User: The target is 30S ribosomal protein S18: MIDNIISNSVLFNKTTNSLKNDKCPLEGVDINYKNPELLRKFISKGGRILPRRLTGVCAKNQRKLCEAVKIARILALLPFAQI
The starting antibody Fv, numbered sequentially along each chain: VH: DVQLQESGPSLVKPSQTLSLTCSVTGDSVTKDAWSWIRKFPGNRLEYMGYVNFQGKTNYNPSLKSRISITRDTSKNQYYLDLNSVTTEDTATYYCANLLQYYWGQGTLVTVSA VL: DIVLTQSPATLSVTPGNSVSLSCRASQSIDKDLHWYQQKSHESPRLLIKYADRLLSGIPSRFSGSGSGTDFTLSINSVETEDFGMYFCQQWNSPPLTFGGGTKLEIK

Predicted structure:
Amino acid sequence: MIDNIISNSVLFNKTTNSLKNDKCPLEGVDINYKNPELLRKFISKGGRILPRRLTGVCAKNQRKLCEAVKIARILALLPFAQI
Amino acid sequence: DVQLQESGPSLVKPSQTLSLTCSVTGDSVTKDAWSWIRKFPGNRLEYMGYVNFQGKTNYNPSLKSRISITRDTSKNQYYLDLNSVTTEDTATYYCANLLQYYWGQGTLVTVSA
Amino acid sequence: DIVLTQSPATLSVTPGNSVSLSCRASQSIDKDLHWYQQKSHESPRLLIKYADRLLSGIPSRFSGSGSGTDFTLSINSVETEDFGMYFCQQWNSPPLTFGGGTKLEIK
Repeated sequence: MIDNIISNSVLFNKTTNSLKNDKCPLEGVDINYKNPELLRKFISKGGRILPRRLTGVCAKNQRKLCEAVKIARILALLPFAQI
Repeated sequence: DVQLQESGPSLVKPSQTLSLTCSVTGDSVTKDAWSWIRKFPGNRLEYMGYVNFQGKTNYNPSLKSRISITRDTSKNQYYLDLNSVTTEDTATYYCANLLQYYWGQGTLVTVSA
Repeated sequence: DIVLTQSPATLSVTPGNSVSLSCRASQSIDKDLHWYQQKSHESPRLLIKYADRLLSGIPSRFSGSGSGTDFTLSINSVETEDFGMYFCQQWNSPPLTFGGGTKLEIK
């Protein structure tokens, strides 16, 4: 969880890792539907995809995340969002 | 290098069960989701269903009472069983991984008395 | 079920000319639409995913556009190898559904 999958708090993926790095938490991460454990970290308990302001995910990777979650929902790997 | 190959009978009589096998090489049926699709005469495509890496299935509601998709992970194969067929089930049947865009070559199954 | 309506059913074109194929969804599917090509005696081949993202290895003369309910596949300067069936498929809501297809044939 700590290495290449970054929460909003701390980055630990390299010997040169810096706490002041503003990089997207999903930078360099393979964002795909096959890893629902990764995707779950970016969805709420109600199944809604967390907004970028809460996760720090960049716009580009947010789009990839949304697409991966949509595929995972179709394949019954993740729940659909509740209204 | 992923290949999907359909096998099974080319002729099935009405009211019988149509049973097909998809043999997968170059990837594992324990990963991903594995689908069956058919193409009717006249070129209409119908998504039939899948079995995913957790063994969970999802079927087109139009086929729900008649369809079963299963897998055998030791043989790296997955299967289609379609019960109580009629001549309207005559089609070319494809196995496919729709997420990685791999399709088998298709096998024509004719339902005829 | 989401119904995808493709038009025209048959499109005759002289090689070198450009064409556009239409797919209309019965409800909004955002950009969750894929385009397939199927030539005679071959399996379907994915050309475009998510309305406008061309797959690697597909000629750049193919392009896609649209969002919501109206989608278009465009082929700039049709080549003889492009003749065949074209299908749209939605990935928005189960069950996954395909359009009825457009046959692209030589004029």

Reply: All structures and outcomes here are computed predictions, not measurements.

User: The first variant puts arginine in place of heavy-chain Asp32 (CDR-H1), which hydrogen-bonds to target Tyr33, and tyrosine in place of light-chain Asp30 (CDR-L1), which salt-bridges target Lys70. True or false: it binds less tightly than the starting design.

Reply: True, it is predicted to bind less tightly. No reliable pose emerges, though losing either acidic contact could be responsible.

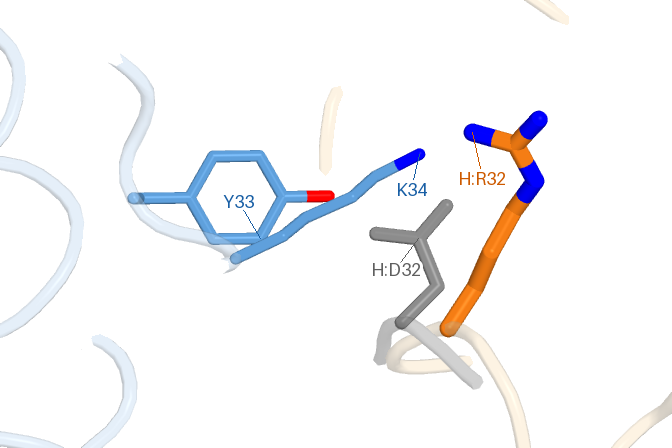
Arginine in place of heavy-chain Asp32 near target Tyr33 and Lys34, with the old side chain gray, the new orange and the target blue. Dashes in these pictures mark polar contacts in a single prediction; the discussion ignores those that don't recur across predictions.

User: Heavy-chain Asn52 (CDR-H2) hydrogen-bonds to target Leu75's backbone, and light-chain Trp91 (CDR-L3) rests against target Ile74. Do leucine and threonine in their respective places make a weaker binder?

Reply: Yes, weaker in the prediction, with no dependable pose. Leucine's side chain cannot hydrogen-bond and threonine offers less nonpolar surface; either might matter.

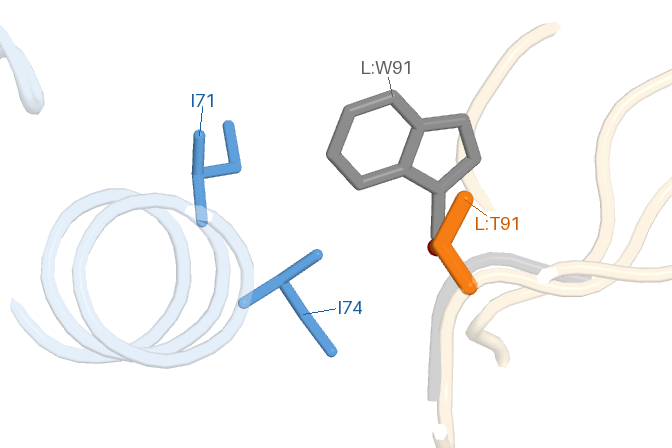
Threonine in place of light-chain Trp91, near target Ile71 and Ile74.

User: Take serine in place of heavy-chain Ala33 (CDR-H1), which grazes target Leu75, and leucine in place of light-chain Tyr50 (CDR-L2), which grazes target Glu67 and Ile71. Better, worse or the same?

Reply: Predicted binding is worse. The pose is uncertain, and such faint original contacts don't explain the drop.

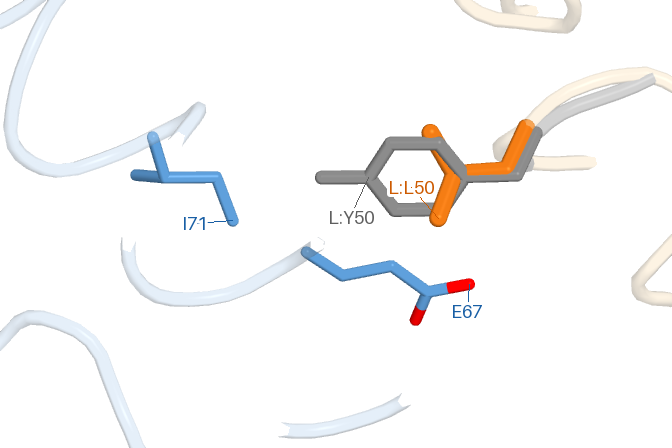
Leucine in place of light-chain Tyr50, near target Glu67 and Ile71.

User: What is your verdict on tyrosine in place of heavy-chain Asp32, target Tyr33's partner, with methionine in place of light-chain Leu96 (CDR-L3), which touches target Ile74?

Reply: Unfavorable; predicted binding goes down, without a trustworthy pose. Methionine stays nonpolar, so losing the aspartate again is the likelier cause.

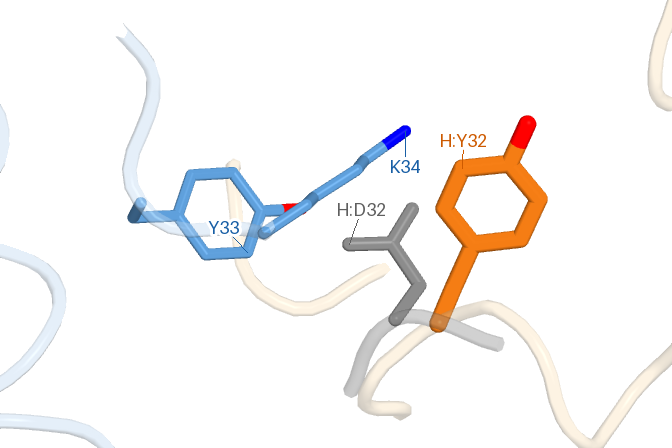
Tyrosine in place of heavy-chain Asp32, near target Tyr33 and Lys34.

User: Heavy-chain Gln100 (CDR-H3) makes no lasting contact. Does asparagine there enhance affinity, alongside leucine in place of the lightly touching light-chain Tyr50?

Reply: No, predicted affinity is diminished and the pose unresolved. Both variants with this leucine decline, suggesting the ring matters more than its contacts imply.

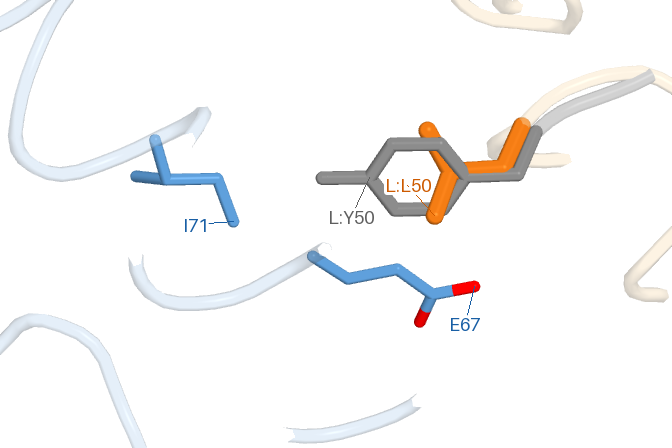
Leucine in place of light-chain Tyr50, beside target Glu67 and Ile71.

User: Light-chain Arg53 (CDR-L2) salt-bridges target Glu67 but sits near the like-charged target Arg63. Does isoleucine there weaken binding, with phenylalanine in place of light-chain Leu96, against target Ile74?

Reply: No, predicted binding looks unaffected, so the starting design stays. Isoleucine makes no lasting contact, while phenylalanine still meets Ile74. Losing both an attraction and a repulsion may cancel out.

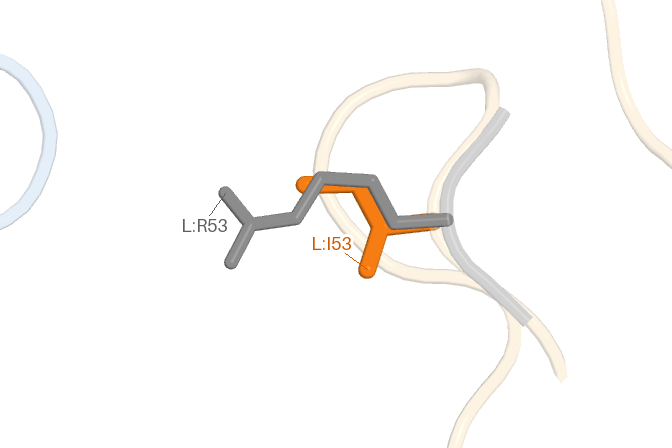
Isoleucine in place of light-chain Arg53, with no target residue close enough to draw.

User: Neither heavy-chain Asn58 (CDR-H2) nor Gln100 holds a target contact. True or false: aspartate and tyrosine in their respective places loosen binding.

Reply: False; predicted binding is roughly equal, and neither is kept. Both remain out of steady contact. Light-chain Asp30 loses its bridge to target Lys70, which therefore seems dispensable.

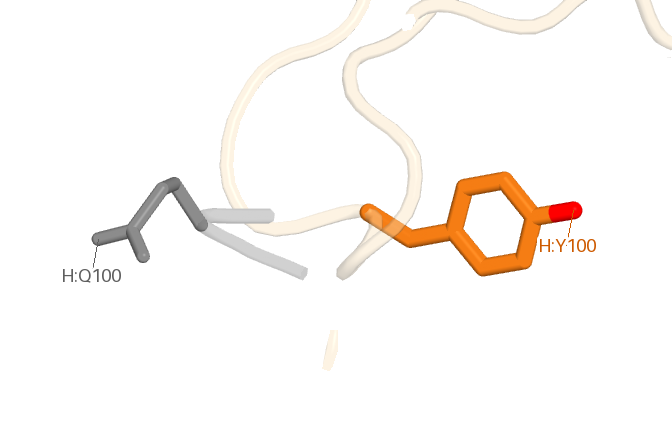
Tyrosine in place of heavy-chain Gln100, with no target residue close enough to draw.

User: Does tyrosine in place of heavy-chain Phe53 (CDR-H2), against target Leu77, make a weaker binder when joined by valine in place of light-chain Asn92 (CDR-L3), which brushes target Ile74?

Reply: No, a stronger one by prediction, and it becomes the best design so far. The tyrosine contacts target Tyr33, Lys34 and Leu77. Valine brushes Ile74 and target Phe80, and light-chain Ser93 now meets Phe80. Broader packing may explain the gain, despite light-chain Asp30 losing its salt bridge.

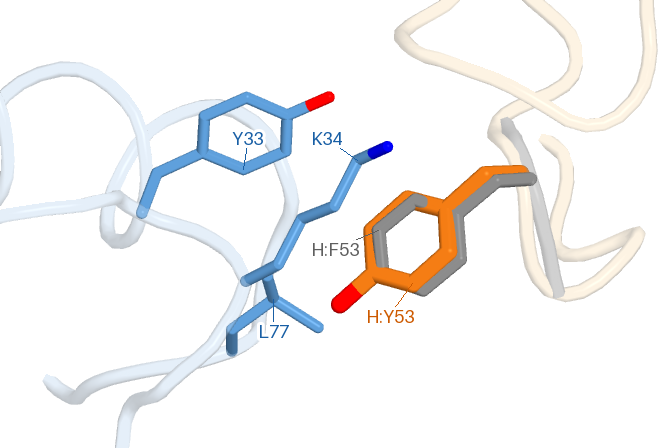
Tyrosine in place of heavy-chain Phe53, with target Tyr33, Lys34 and Leu77.

User: Next is arginine in place of heavy-chain Lys56 (CDR-H2), which touches target Ala76 and hydrogen-bonds to its backbone. With it comes tryptophan in place of light-chain Arg53, which contacts target Arg63 and Glu67. Better, worse or the same?

Reply: Better, as predicted binding goes, and both carry forward. Tryptophan lies against Arg63, plausibly replacing repulsion with an aromatic face suited to a cation. That may outweigh the losses: the Glu67 bridge goes, the new arginine only skims Ala76, and heavy-chain Asn52 loses its backbone bond.

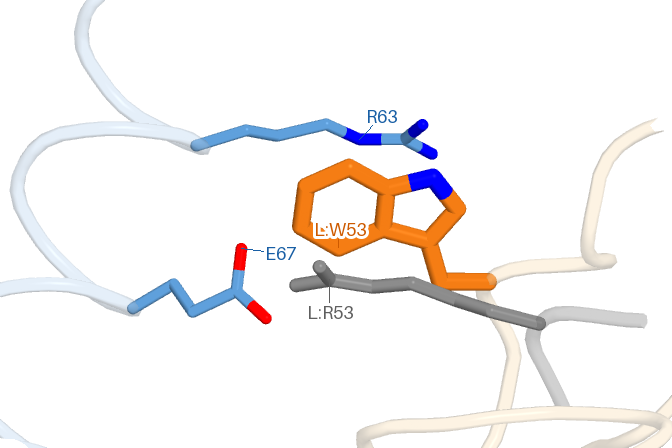
Tryptophan in place of light-chain Arg53, with target Arg63 and Glu67.

User: What is the verdict on threonine in place of heavy-chain Ala33, which grazes target Leu75, plus tyrosine in place of light-chain Pro94 (CDR-L3), now against target Ile74?

Reply: Very unfavorable; predicted binding falls sharply. Threonine meets Leu75 and hydrogen-bonds to target Tyr33, and new bonds form to target Lys34. However, heavy-chain Asp32 loses a backbone bond to Tyr33, and the new tyrosine has no steady contact. Proline's packing and rigidity may be needed.

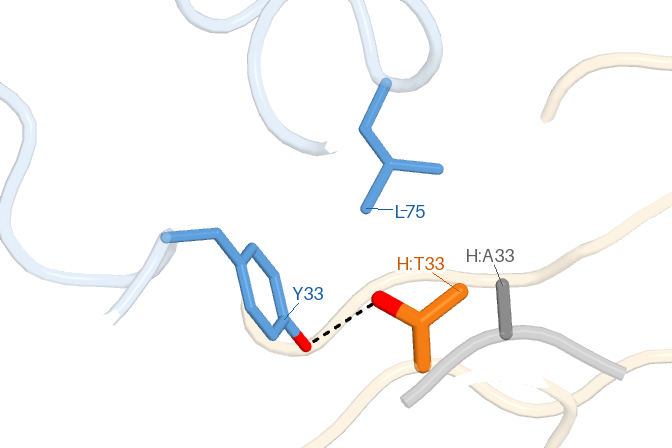
Threonine in place of heavy-chain Ala33, with target Tyr33 and Leu75.

User: Heavy-chain Tyr50 (CDR-H2) hydrogen-bonds to target Ile74's backbone and touches target Leu75. Does aspartate there enhance affinity, with methionine in place of light-chain Trp53, against target Arg63?

Reply: No, predicted affinity is greatly diminished, with no credible pose. A short, charged side chain probably suits this nonpolar patch poorly, though losing tryptophan may contribute.

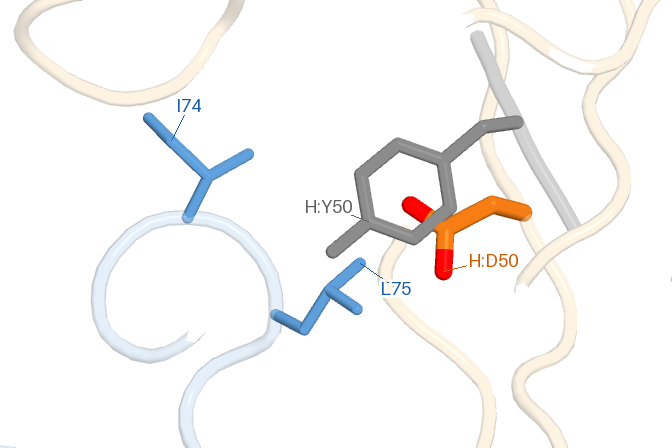
Aspartate in place of heavy-chain Tyr50, near target Ile74 and Leu75.

User: Heavy-chain Asp32 bonds to target Tyr33 through side chain and backbone, and light-chain framework Lys49 salt-bridges target Glu67. Do alanine and tyrosine in their respective places weaken binding?

Reply: Yes, severely in the prediction, leaving the pose undetermined. Each mutation removes a polar pairing, so either could be responsible.

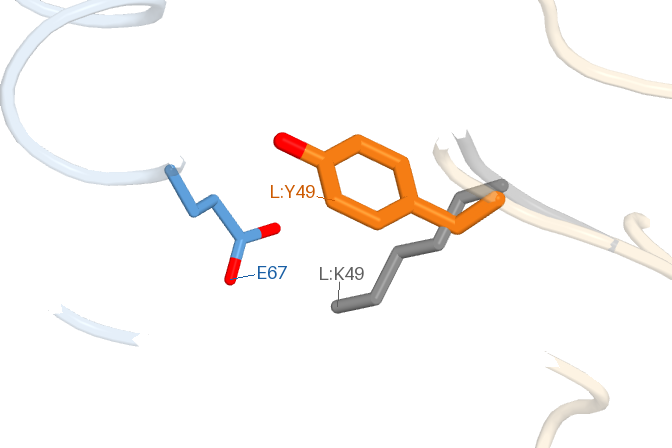
Tyrosine in place of light-chain Lys49, near target Glu67.

User: Consider glutamate in place of that same heavy-chain Asp32, and phenylalanine in place of light-chain Leu96, now just brushing target Ile74. True or false: this binds less tightly than the best design so far.

Reply: True, predicted binding is weaker. Glutamate keeps a hydrogen bond to target Tyr33 and phenylalanine meets Ile74, but the backbone bond to Tyr33 goes, as does heavy-chain Tyr50's bond to Ile74. Phenylalanine appeared tolerated earlier, so glutamate's extra length may be shifting the fit.

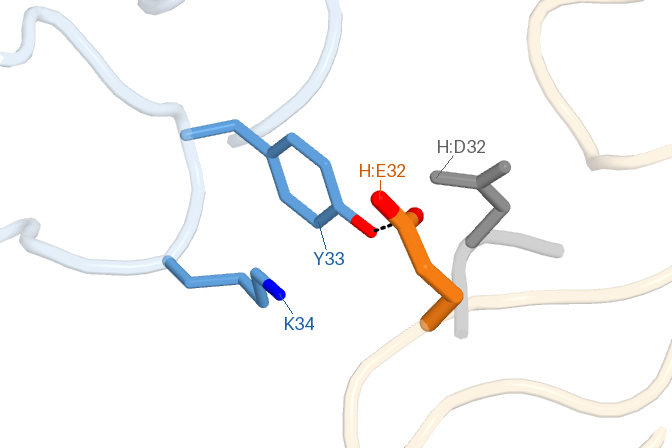
Glutamate in place of heavy-chain Asp32, with target Tyr33 and Lys34.

User: Heavy-chain Lys31 (CDR-H1) skims target Lys34, and heavy-chain Leu99 (CDR-H3) sits against target Tyr33 and Ile71. Do serine and valine in their respective places make a weaker binder?

Reply: No, a stronger one is predicted, and both are kept. Serine's backbone bonds to Lys34, and valine retains leucine's partners. Heavy-chain Asn52 regains its bond to target Leu75 and heavy-chain Tyr50 adds packing against target Ile74, although heavy-chain Asp32 loses its backbone bond. Less bulk and less positive charge may allow closer seating.

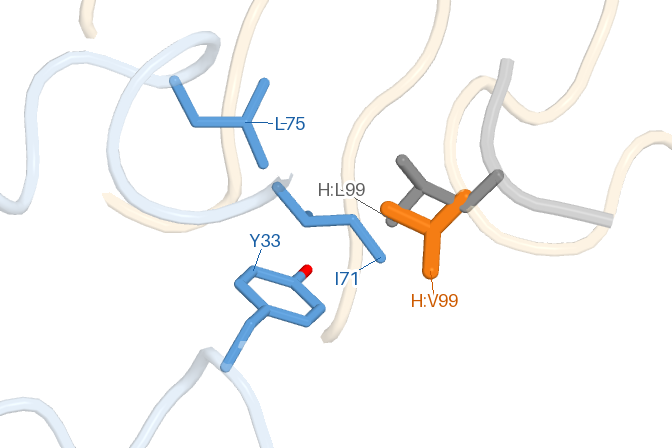
Valine in place of heavy-chain Leu99, with target Tyr33, Ile71 and Leu75.

User: What about isoleucine in place of heavy-chain Tyr50, which bonds to target Ile74 and touches both it and Leu75? Methionine also goes in place of light-chain Trp53, now against target Arg63 and Glu67. Better, worse or the same?

Reply: Predicted binding is far worse. Isoleucine keeps only Leu75, and methionine has no steady partner. Nonpolar character alone seems insufficient, but these two aromatics are again replaced together, so their shares are unknown.

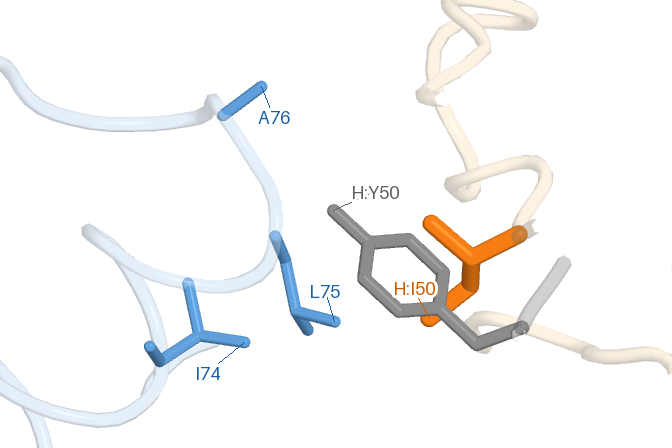
Isoleucine in place of heavy-chain Tyr50, with target Ile74, Leu75 and Ala76.

User: What is the verdict on restoring phenylalanine in place of heavy-chain Tyr53, against target Tyr33, Lys34 and Leu77, with valine in place of light-chain Trp91, against target Ile71 and Ile74?

Reply: Favorable; predicted binding goes up, and both carry forward. Phenylalanine keeps all three partners, so the hydroxyl seems unnecessary. Valine only grazes Ile74, and the contacts don't explain the gain. Since a small residue is tolerated here, the second variant's decline may owe more to losing heavy-chain Asn52.

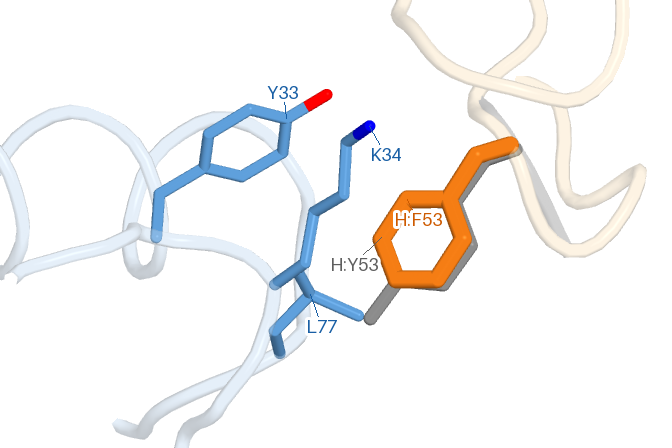
Phenylalanine in place of heavy-chain Tyr53, with target Tyr33, Lys34 and Leu77.

User: Does arginine in place of heavy-chain Asp32, still bonded to target Tyr33, enhance affinity alongside proline in place of heavy-chain Leu98 (CDR-H3), which touches target Leu75?

Reply: No, predicted affinity is much diminished. Proline keeps Leu75, but arginine merely brushes Tyr33 and target Lys34, and heavy-chain Val99 loses Tyr33. A positive charge beside Lys34 probably hurts, and proline may distort the loop.

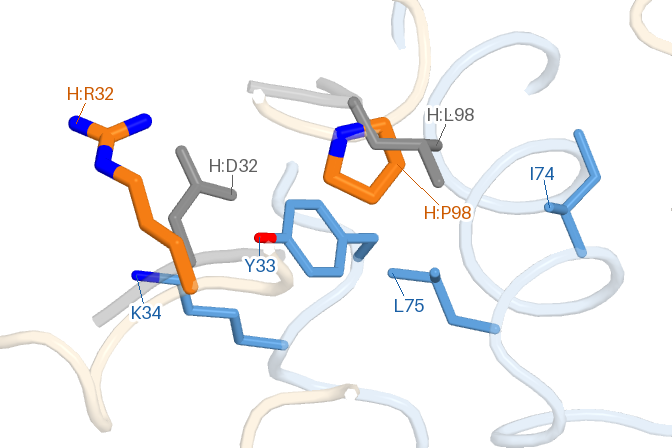
Arginine and proline in place of heavy-chain Asp32 and Leu98, with target Tyr33, Lys34, Ile74 and Leu75.

User: Heavy-chain Gln54 (CDR-H2) skims target Leu77. Does glutamate there weaken binding, with glycine in place of light-chain Pro94, against target Ile74?

Reply: Yes, predicted binding drops steeply. Glutamate still skims Leu77, but glycine loses Ile74 and heavy-chain Asn52 loses its bond to target Leu75. Both proline replacements accompany large drops, suggesting its ring supports the loop's fit.

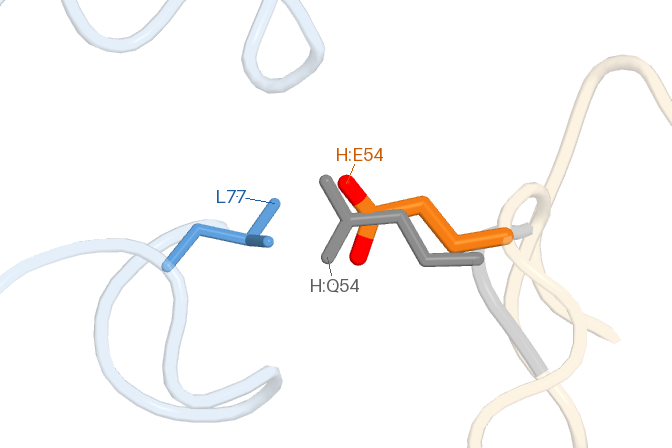
Glutamate in place of heavy-chain Gln54, with target Leu77.

User: Which design is best overall?

Reply: The one carrying heavy-chain Ser31, Arg56 and Val99 with light-chain Trp53, Val91 and Val92. It is predicted to bind far better than the start, with a confidently modelled interface.
Its sequence is: VH: DVQLQESGPSLVKPSQTLSLTCSVTGDSVTSDAWSWIRKFPGNRLEYMGYVNFQGRTNYNPSLKSRISITRDTSKNQYYLDLNSVTTEDTATYYCANLVQYYWGQGTLVTVSA VL: DIVLTQSPATLSVTPGNSVSLSCRASQSIDKDLHWYQQKSHESPRLLIKYADWLLSGIPSRFSGSGSGTDFTLSINSVETEDFGMYFCQQVVSPPLTFGGGTKLEIK

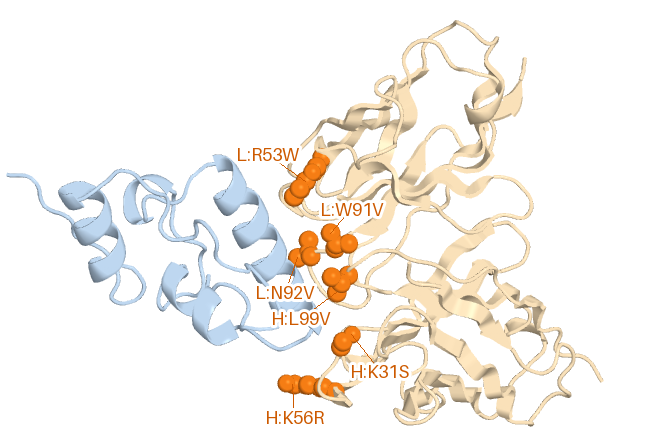
The final complex, with the target pale blue, the binder pale orange and side chains that differ from the start as orange spheres.

User: What does this target want from a binder?

Reply: The predictions favor nonpolar cover for the target's helical Ile71, Ile74 and Leu75, supplied by heavy-chain Ala33, Tyr50, Leu98 and Val99 and light-chain Pro94 and Leu96. Heavy-chain Tyr50, Asn52 and Arg56 add hydrogen bonds to the backbone of target Ile74, Leu75 and Ala76.

Target loop residues Tyr33, Lys34 and Leu77 suit a short acid at heavy-chain 32 and an aromatic ring at heavy-chain 53. On the target's charged helical stretch, the predictions favor light-chain Lys49 opposite Glu67, Asp32 opposite Lys70, Tyr50 against both, and Trp53 against Arg63.

They argue against replacing heavy-chain Asp32 or light-chain Pro94, removing either chain's Tyr50 ring, or placing positive charge beside target Lys34 or Arg63. Because every variant pairs two mutations, these individual preferences remain inferences.